Recognition of a DUF559 domain-containing protein by an antibody Fv

The target was a DUF559 domain-containing protein from Hyphomicrobiales: MERFKARARSLRASQTNAEAKLWQALRNRRLARWKFRRQHPIDRYVVDFVTLDGKLTVEVDGATHSTSSELKRDEARTKVLEACGFLVVRVTNTDVYENLEGVLETIETSLRFE

The starting Fv, numbered sequentially along each chain, was: VH: QVQLQESGPGLVKPSETLSLTCTVSGFSVSYGQSHWVRQAPGKGLEWLGVIVGGRSTGYNTPFTSRLTISVDTSKNQFSLKLSSVTAADTAVYYCARLEVGAIWHWGQGTLVTVSS VL: EIVLTQSPDFQSVTPKEKVTITCRASQSVGNSLHWYQQKPDQSPKLLIKHASTLESGIPSRFSGSGSGTDFTLTINSLEAEDAATYYCQQLFSSSITFGQGTKLEIK

Modelled complex:
Amino acid sequence: MERFKARARSLRASQTNAEAKLWQALRNRRLARWKFRRQHPIDRYVVDFVTLDGKLTVEVDGATHSTSSELKRDEARTKVLEACGFLVVRVTNTDVYENLEGVLETIETSLRFE
Amino acid sequence: QVQLQESGPGLVKPSETLSLTCTVSGFSVSYGQSHWVRQAPGKGLEWLGVIVGGRSTGYNTPFTSRLTISVDTSKNQFSLKLSSVTAADTAVYYCARLEVGAIWHWGQGTLVTVSS
Amino acid sequence: EIVLTQSPDFQSVTPKEKVTITCRASQSVGNSLHWYQQKPDQSPKLLIKHASTLESGIPSRFSGSGSGTDFTLTINSLEAEDAATYYCQQLFSSSITFGQGTKLEIK
Repeated sequence: MERFKARARSLRASQTNAEAKLWQALRNRRLARWKFRRQHPIDRYVVDFVTLDGKLTVEVDGATHSTSSELKRDEARTKVLEACGFLVVRVTNTDVYENLEGVLETIETSLRFE
Repeated sequence: QVQLQESGPGLVKPSETLSLTCTVSGFSVSYGQSHWVRQAPGKGLEWLGVIVGGRSTGYNTPFTSRLTISVDTSKNQFSLKLSSVTAADTAVYYCARLEVGAIWHWGQGTLVTVSS
Repeated sequence: EIVLTQSPDFQSVTPKEKVTITCRASQSVGNSLHWYQQKPDQSPKLLIKHASTLESGIPSRFSGSGSGTDFTLTINSLEAEDAATYYCQQLFSSSITFGQGTKLEIK
């Protein structure tokens, strides 16, 4: 029991740190003057990051989604967000830690196309 | 393992529409950026356009009036239609995907010849 | 549109020599400049991302430098397998562009 609780706390802490690192790059219109918000409600979901003017959300996942049920949940969430008019960018903790420049480049280029 | 495979006719008549499909495995076309790039024989790489998240498109300026890029999520495919082709459109056409982190995956390329 | 101009267009090189290829952008692209290798009848292959970061699995004889408008790809000790065409590519603008290419041949 204690082993599982410690592992769960470690996983949550790792994801929170990745979100904090990405937020430092997005806050205060730092990415091409886009205004990002964090932990923002859209329909039935709370998204990690969103730019309302850009109609784009960013989701930071703690692990690669490889199970059939995880992929189905991600598809359902994405369909709802897209029905609300939002493009969804999904990144991993590893992407944020090891290649933040690539994460930011992907977000910015996604915002430039209409 | 992400893999991309172009398919479509290798010969297209002038003034007709060039149509290609890219079949993607190992990753969903609903995420990331799906690109088309071409290379005329003996020439360099030319970016044609992109579709982002299955709906937002961006086209290179010379192609804005002739190019359509689309996605079929049920088949995990994205497609290119280039209308009113001429001999200048003869090229190897690559589908490519840009994943998060600037990771590029390329198809093998398919030669399309525009000839009478 | 950001134009990328490579130099030289073509170079014939002896094995083990140092090779330098330049890419100049018509306006600043920060570090959003990437290098690709394309061998005959093959798809392009990413070598260097963000001006200077070596892609996983690429030999350490390849390196990249620069920022803004002036970028360099260096091959410190050319191997026969490095005969290919090299392209720079920018992702900074709304229109993705490639340099015109630099073809390297081995003497």

All structures and effects on binding described here were computational predictions, not measurements.

The first candidate, heavy V100Q + heavy A102Q, was computed to be strongly unfavorable. In the starting design, which served as the template, heavy Val100 of CDR-H3 rested against target Val91, Asp95 and Val103, while heavy Ala102 grazed the target helix around Gly102 and Thr106. With both glutamines, no reliable complex was predicted. Long polar side chains probably suited this close, largely nonpolar surface poorly, although neither substitution could be blamed alone.

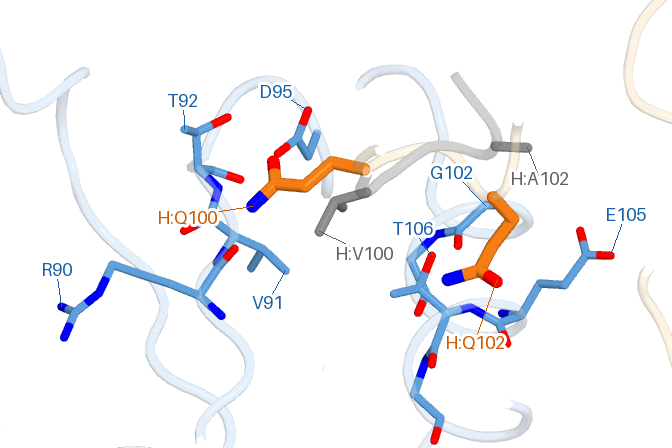
Heavy V100Q + heavy A102Q laid onto the template's pose, with old side chains in gray, new ones in orange and target residues, including Val91, Asp95, Val103 and Thr106, in blue. Only one of the repeated predictions is pictured each time, with dashes for its possible hydrogen bonds; the discussion ignores those that don't recur across predictions.

Heavy G101N + light H50Y was also computed to be unfavorable by a wide margin. The backbone of heavy Gly101 had hydrogen-bonded to target Asn99, and light His50 in CDR-L2 had lain against target Glu101 while bonding to target Glu105. The candidate could not be placed with confidence. The larger tyrosine may have failed to reproduce the histidine's bonding geometry, but the asparagine could equally have been responsible.

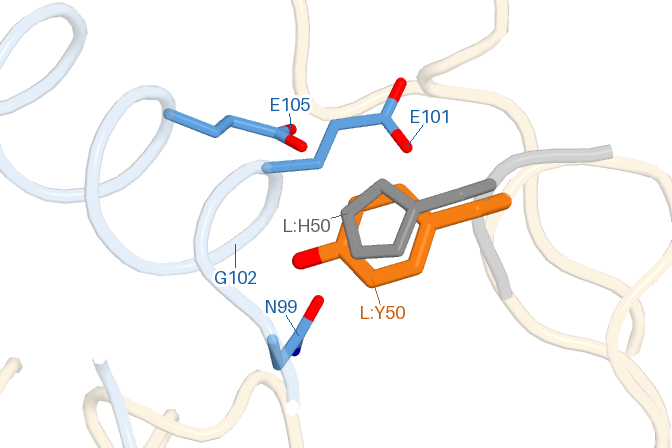
Light H50Y with target Asn99, Glu101, Gly102 and Glu105.

Heavy L98F + heavy G101P was computed to be favorable and became the template. Heavy Leu98 had made no persistent contact, whereas the phenylalanine reached target Glu105 and Thr106. Heavy Pro101 kept the backbone hydrogen bond to target Asn99 and fitted against target Asp95, Asn99, Gly102 and Val103. Their CDR-H3 neighbors also engaged target Thr106, heavy Val100 by packing and heavy Ala102 through a backbone hydrogen bond. Added nonpolar surface and a loop stiffened by proline were plausible causes, with the credit belonging to the pair.

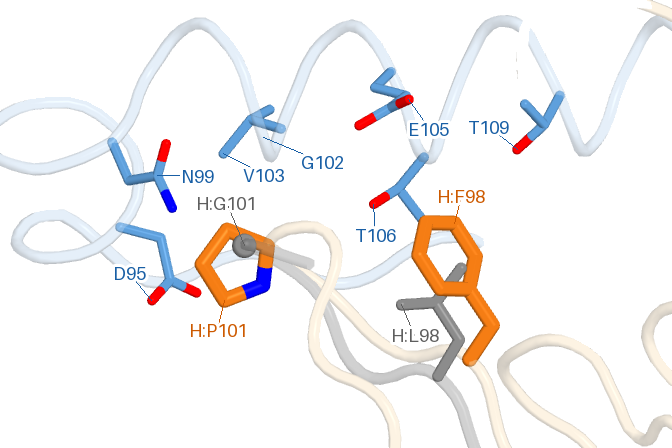
Heavy L98F + heavy G101P among target Asp95, Asn99, Val103, Glu105 and Thr106.

For heavy A102V + light H34N, the computed effect was strongly unfavorable. Heavy Ala102 had sat against target Gly102 and Glu105, its backbone bonded to target Thr106, and light His34 in CDR-L1 had hydrogen-bonded to target Glu105. No dependable binding mode emerged afterward. A branched valine may have been too wide so near the helix, and asparagine may have fallen short of the glutamate.

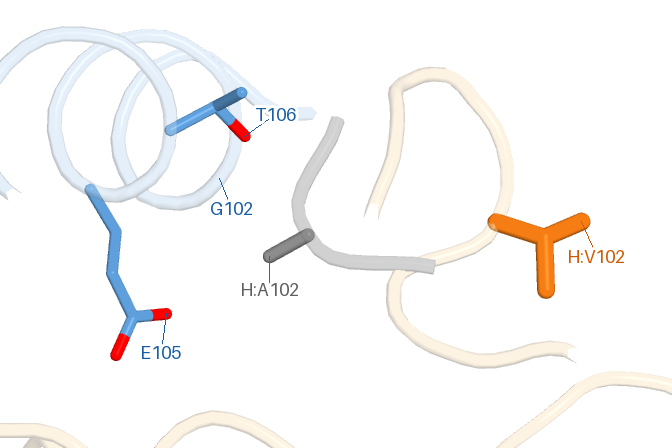
Heavy A102V superimposed on the template's pose, beside target Gly102, Glu105 and Thr106.

The candidate heavy Y31V + heavy V50Q was computed to be highly unfavorable. Heavy Tyr31 in CDR-H1 had hydrogen-bonded to target Thr78 and lain across target Thr78, Val88 and Arg90, while heavy Val50 in CDR-H2 had touched target Phe113. The new complex was too uncertain for its contacts to be read. Valine lacks tyrosine's reach and hydroxyl, and glutamine would bring an amide to a hydrophobic contact, so either could have contributed.

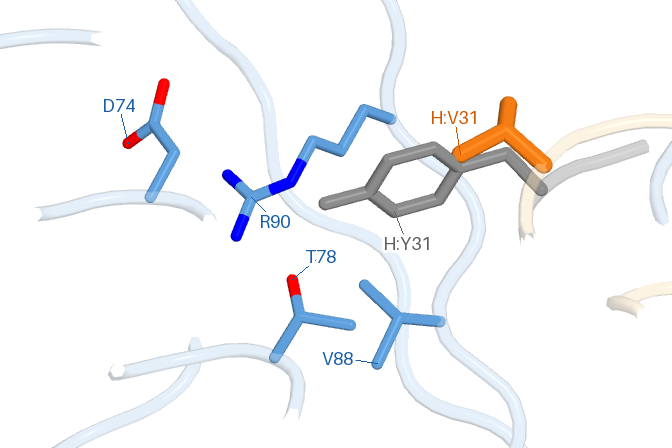
Heavy Y31V laid onto the template's pose, near target Asp74, Thr78, Val88 and Arg90.

The single substitution heavy G54N was computed to be favorable and was carried forward. Neither glycine nor asparagine at this CDR-H2 position held a lasting contact with the target, so direct contacts did not explain the gain. Elsewhere, heavy Gln33 came to rest on target Thr109 and heavy Ser56 on target Phe113, which light Ile96 ceased to touch. An indirect effect on loop shape was possible.

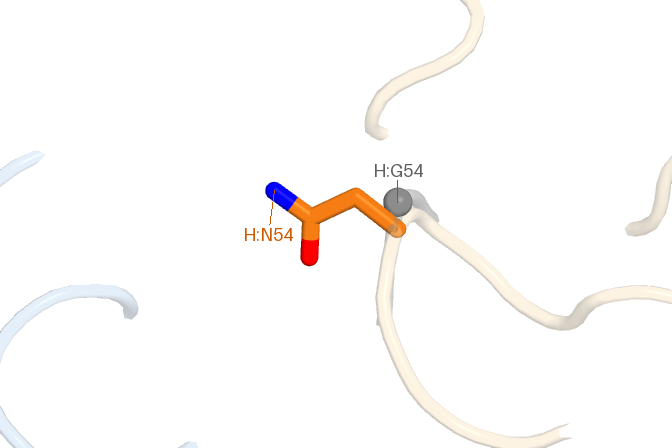
Heavy G54N, with no target residue near enough to be drawn.

Heavy V50M + light S93G, computed to be favorable, became the next template. Heavy Met50 met target Phe113 as the valine had, and light Gly93 in CDR-L3 kept the serine's backbone hydrogen bond to target Arg112. Around them, heavy Gln33 gained a hydrogen bond to the backbone of target Thr106, heavy Val100 reached target Val89, and heavy Ser56 left target Phe113 to bond with target Glu114. Heavy Tyr31 lost touch with target Val88, and heavy Phe98 with target Glu105. The pliable methionine, the flexible glycine or both may have let the interface settle into a better fit.

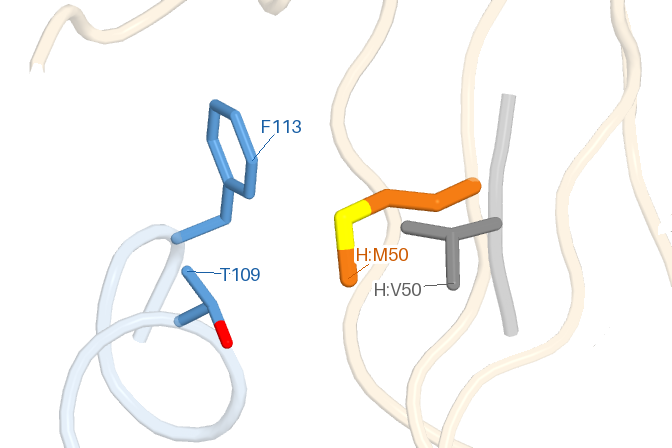
Heavy V50M beside target Thr109 and Phe113.

A large unfavorable effect was computed for heavy G58A + light N31S. Alanine at heavy position 58, in CDR-H2, pressed on target Phe113, which the glycine had only brushed. In CDR-L1, the shorter serine gave up the hydrogen bond from light Asn31 to target Glu101. Heavy Phe98 regained target Glu105, but heavy Gln33 lost its bond to the backbone of target Thr106 and its packing against target Thr109. The added packing apparently did not repay these losses.

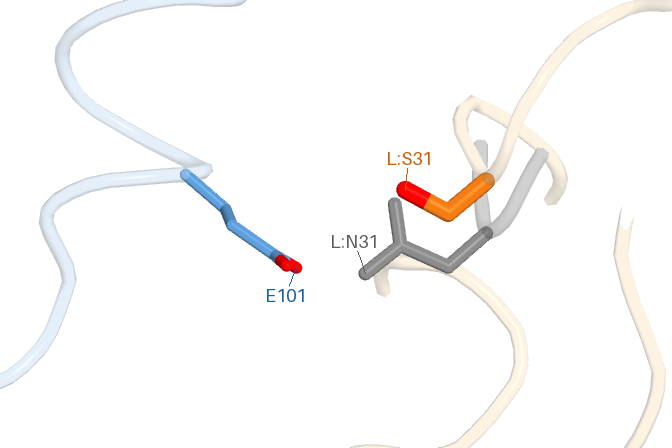
Light N31S beside target Glu101.

Heavy F98Q on its own was computed to be strongly unfavorable. The phenylalanine had leaned on target Thr106, which the glutamine scarcely reached. Further along CDR-H3, heavy Val100 parted from target Val89 and heavy Pro101 from target Asp95. This suggested that the aromatic ring both covered the helix and helped to seat the rest of the loop, tasks for which a flexible amide was poorly suited.

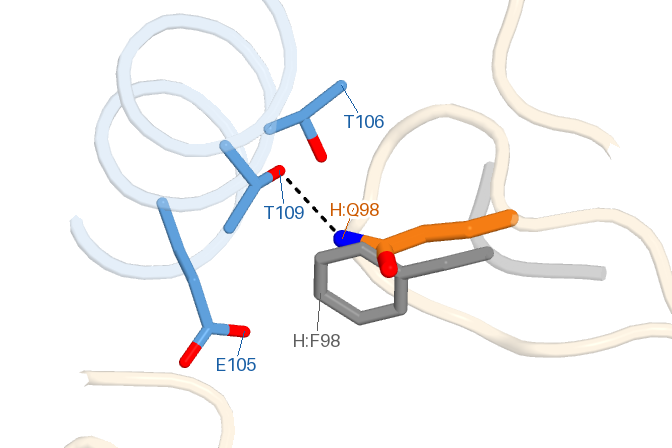
Heavy F98Q with target Glu105, Thr106 and Thr109.

Heavy F98Y + light F92Y was computed to be roughly neutral, and the template was retained. Heavy Tyr98 preserved the packing against target Thr106 and added a hydrogen bond to target Glu105, while heavy Ser56 regained target Phe113. Light Tyr92, like the phenylalanine before it, bonded to target Arg112 through its backbone. The new hydrogen bond may only have offset the cost of stripping water from its partners, though opposing effects of the two substitutions could not be excluded.

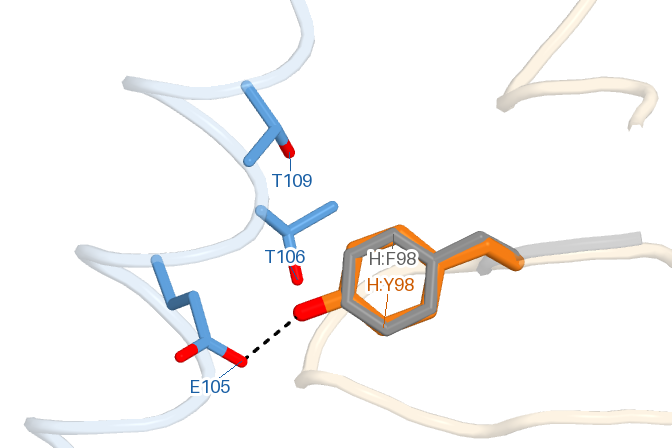
Heavy F98Y with target Glu105, Thr106 and Thr109.

The pairing heavy G58W + heavy P101Y was computed to be highly unfavorable. Heavy Gly58 had been at the very edge of contact with target Phe113, and heavy Pro101 had nestled among target Asp95, Asn99, Gly102 and Val103. With large aromatic groups at both sites, the prediction gave no trustworthy arrangement. Crowding at either site was a likely cause, perhaps compounded by losing proline's restraint on the loop.

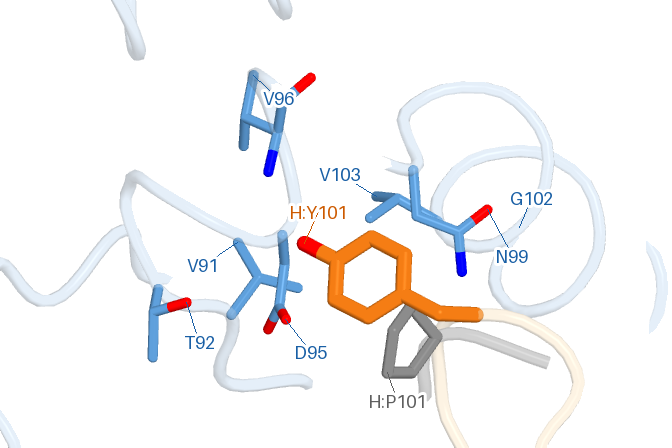
Heavy P101Y overlaid on the template's pose, among target Val91, Asp95, Asn99, Gly102 and Val103.

Heavy Y31R was computed to be strongly unfavorable as well. In this template the tyrosine lay against target Thr78, whereas the arginine candidate had no well-defined placement. Although target Asp74, Glu75 and Glu82 were nearby, a positive charge was no replacement for the ring. The site appeared to prefer a flat aromatic face, a reading consistent with the earlier candidate carrying valine here.

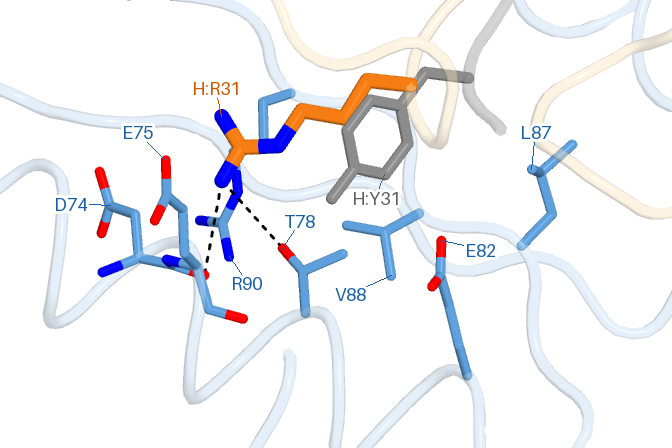
Heavy Y31R near target Asp74, Glu75, Thr78, Glu82 and Arg90.

With heavy F98L + heavy V100P, the computed outcome was very unfavorable. Heavy Phe98 had covered target Thr106, and heavy Val100 had filled a patch formed by target Val89, Val91, Val103 and Thr106. No credible complex remained. Because leucine at heavy position 98 had been compatible with a defined interface in the starting design, suspicion fell more on the proline, though this pair could not settle the matter.

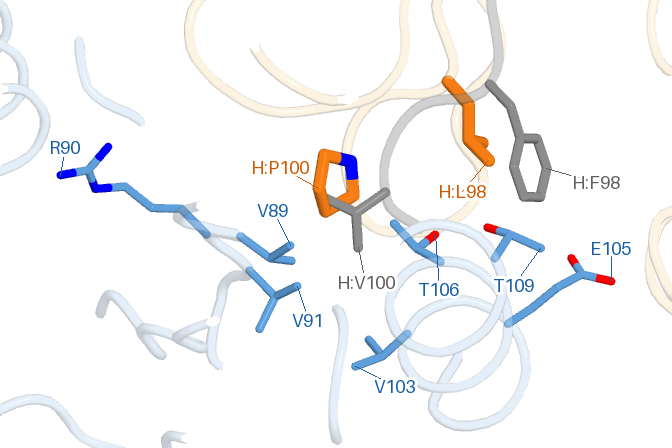
Heavy F98L + heavy V100P laid onto the template's pose, with target Val89, Val91, Val103, Glu105 and Thr106.

Taken alone, heavy V100P was computed to be strongly unfavorable. The valine had bridged Val89 and Val91 on a target strand and Val103 and Thr106 on the target helix, and proline was enough to leave the complex unresolved even with heavy Phe98 present. Nonpolar character thus seemed insufficient. Proline restricts the backbone, removes its amide hydrogen and lacks valine's projecting branches, properties accommodated at heavy position 101 but apparently not one residue earlier.

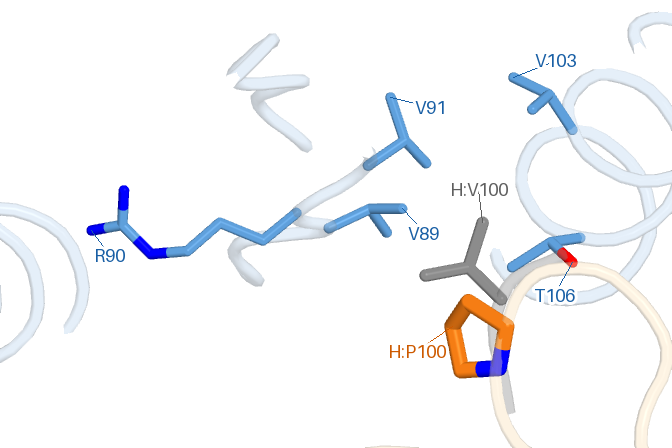
Heavy V100P with target Val89, Arg90, Val91, Val103 and Thr106.

Heavy G58R was computed to be unfavorable by a large margin. Where glycine had just skimmed target Phe113, arginine lay against it and hydrogen-bonded to the backbone of target Arg112, and heavy Tyr31 regained target Val88. However, heavy Ser56 exchanged its hydrogen bond to target Glu114 for simple packing, and heavy Gln33 lost its bond to the backbone of target Thr106 and its packing against target Thr109. The same heavy Gln33 losses had accompanied alanine at this position, suggesting that a side chain here shifted the target away from better contacts.

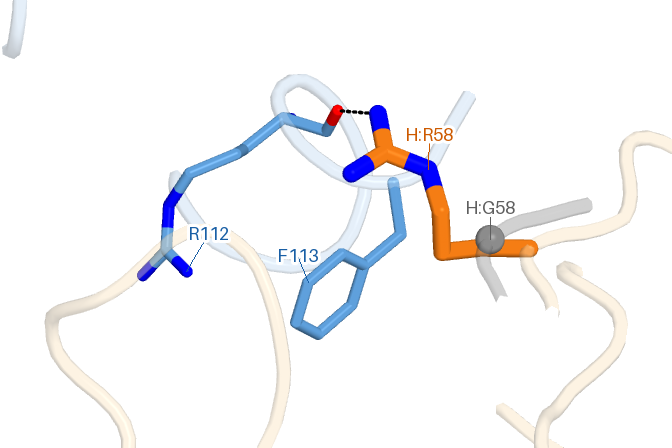
Heavy G58R beside target Arg112 and Phe113.

The best design overall carried heavy V50M + heavy G54N + heavy L98F + heavy G101P + light S93G. It was computed to be far more favorable than the starting Fv, and its interface was predicted with confidence.

Its sequence was: VH: QVQLQESGPGLVKPSETLSLTCTVSGFSVSYGQSHWVRQAPGKGLEWLGMIVGNRSTGYNTPFTSRLTISVDTSKNQFSLKLSSVTAADTAVYYCARFEVPAIWHWGQGTLVTVSS VL: EIVLTQSPDFQSVTPKEKVTITCRASQSVGNSLHWYQQKPDQSPKLLIKHASTLESGIPSRFSGSGSGTDFTLTINSLEAEDAATYYCQQLFGSSITFGQGTKLEIK

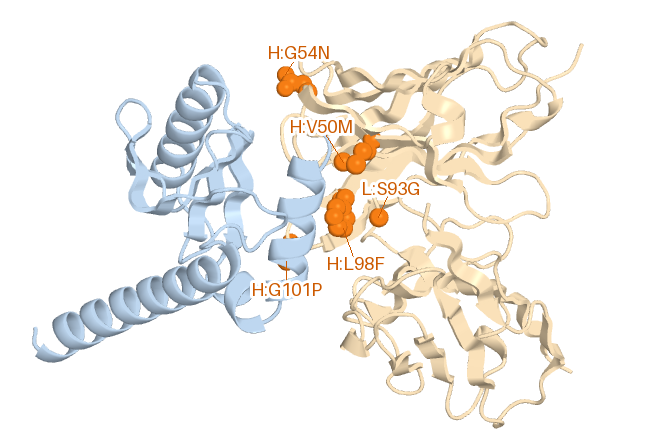
The whole final complex, with the target in pale blue, the binder in pale orange and the side chains that differ from the start as orange spheres.

Taken together, the predictions favored a binder that fitted CDR-H3 closely against the target helix around Gly102 to Thr106 and the adjoining strand. This meant an aromatic ring at heavy position 98, valine at heavy 100 for the nonpolar patch, proline at heavy 101 and a small alanine at heavy 102, the last two supported only by paired substitutions. On either side, they favored heavy Tyr31 against target Thr78 and hydrophobic residues, heavy Trp47 and Met50, against target Phe113. Asparagine was preferred to glycine at heavy 54 despite making no stable contact.

The favored designs also kept a set of polar partners, whose individual contributions were not isolated. Light Asn31, His34 and His50 met target Glu101 and Glu105, the backbone of light residues 91 to 93 held target Arg112, and heavy Gln33 bonded to target Thr106, Thr109 and Ser110. The predictions argued against glutamine at heavy 98, proline at heavy 100, arginine at heavy 31 and arginine in place of heavy Gly58. More tentatively, they disfavored other side chains at heavy 58, bulky or polar replacements at heavy 100 to 102, and changes to the light chain's glutamate partners. Extra contacts were no guarantee of better predicted binding, particularly when they came at the expense of existing hydrogen bonds.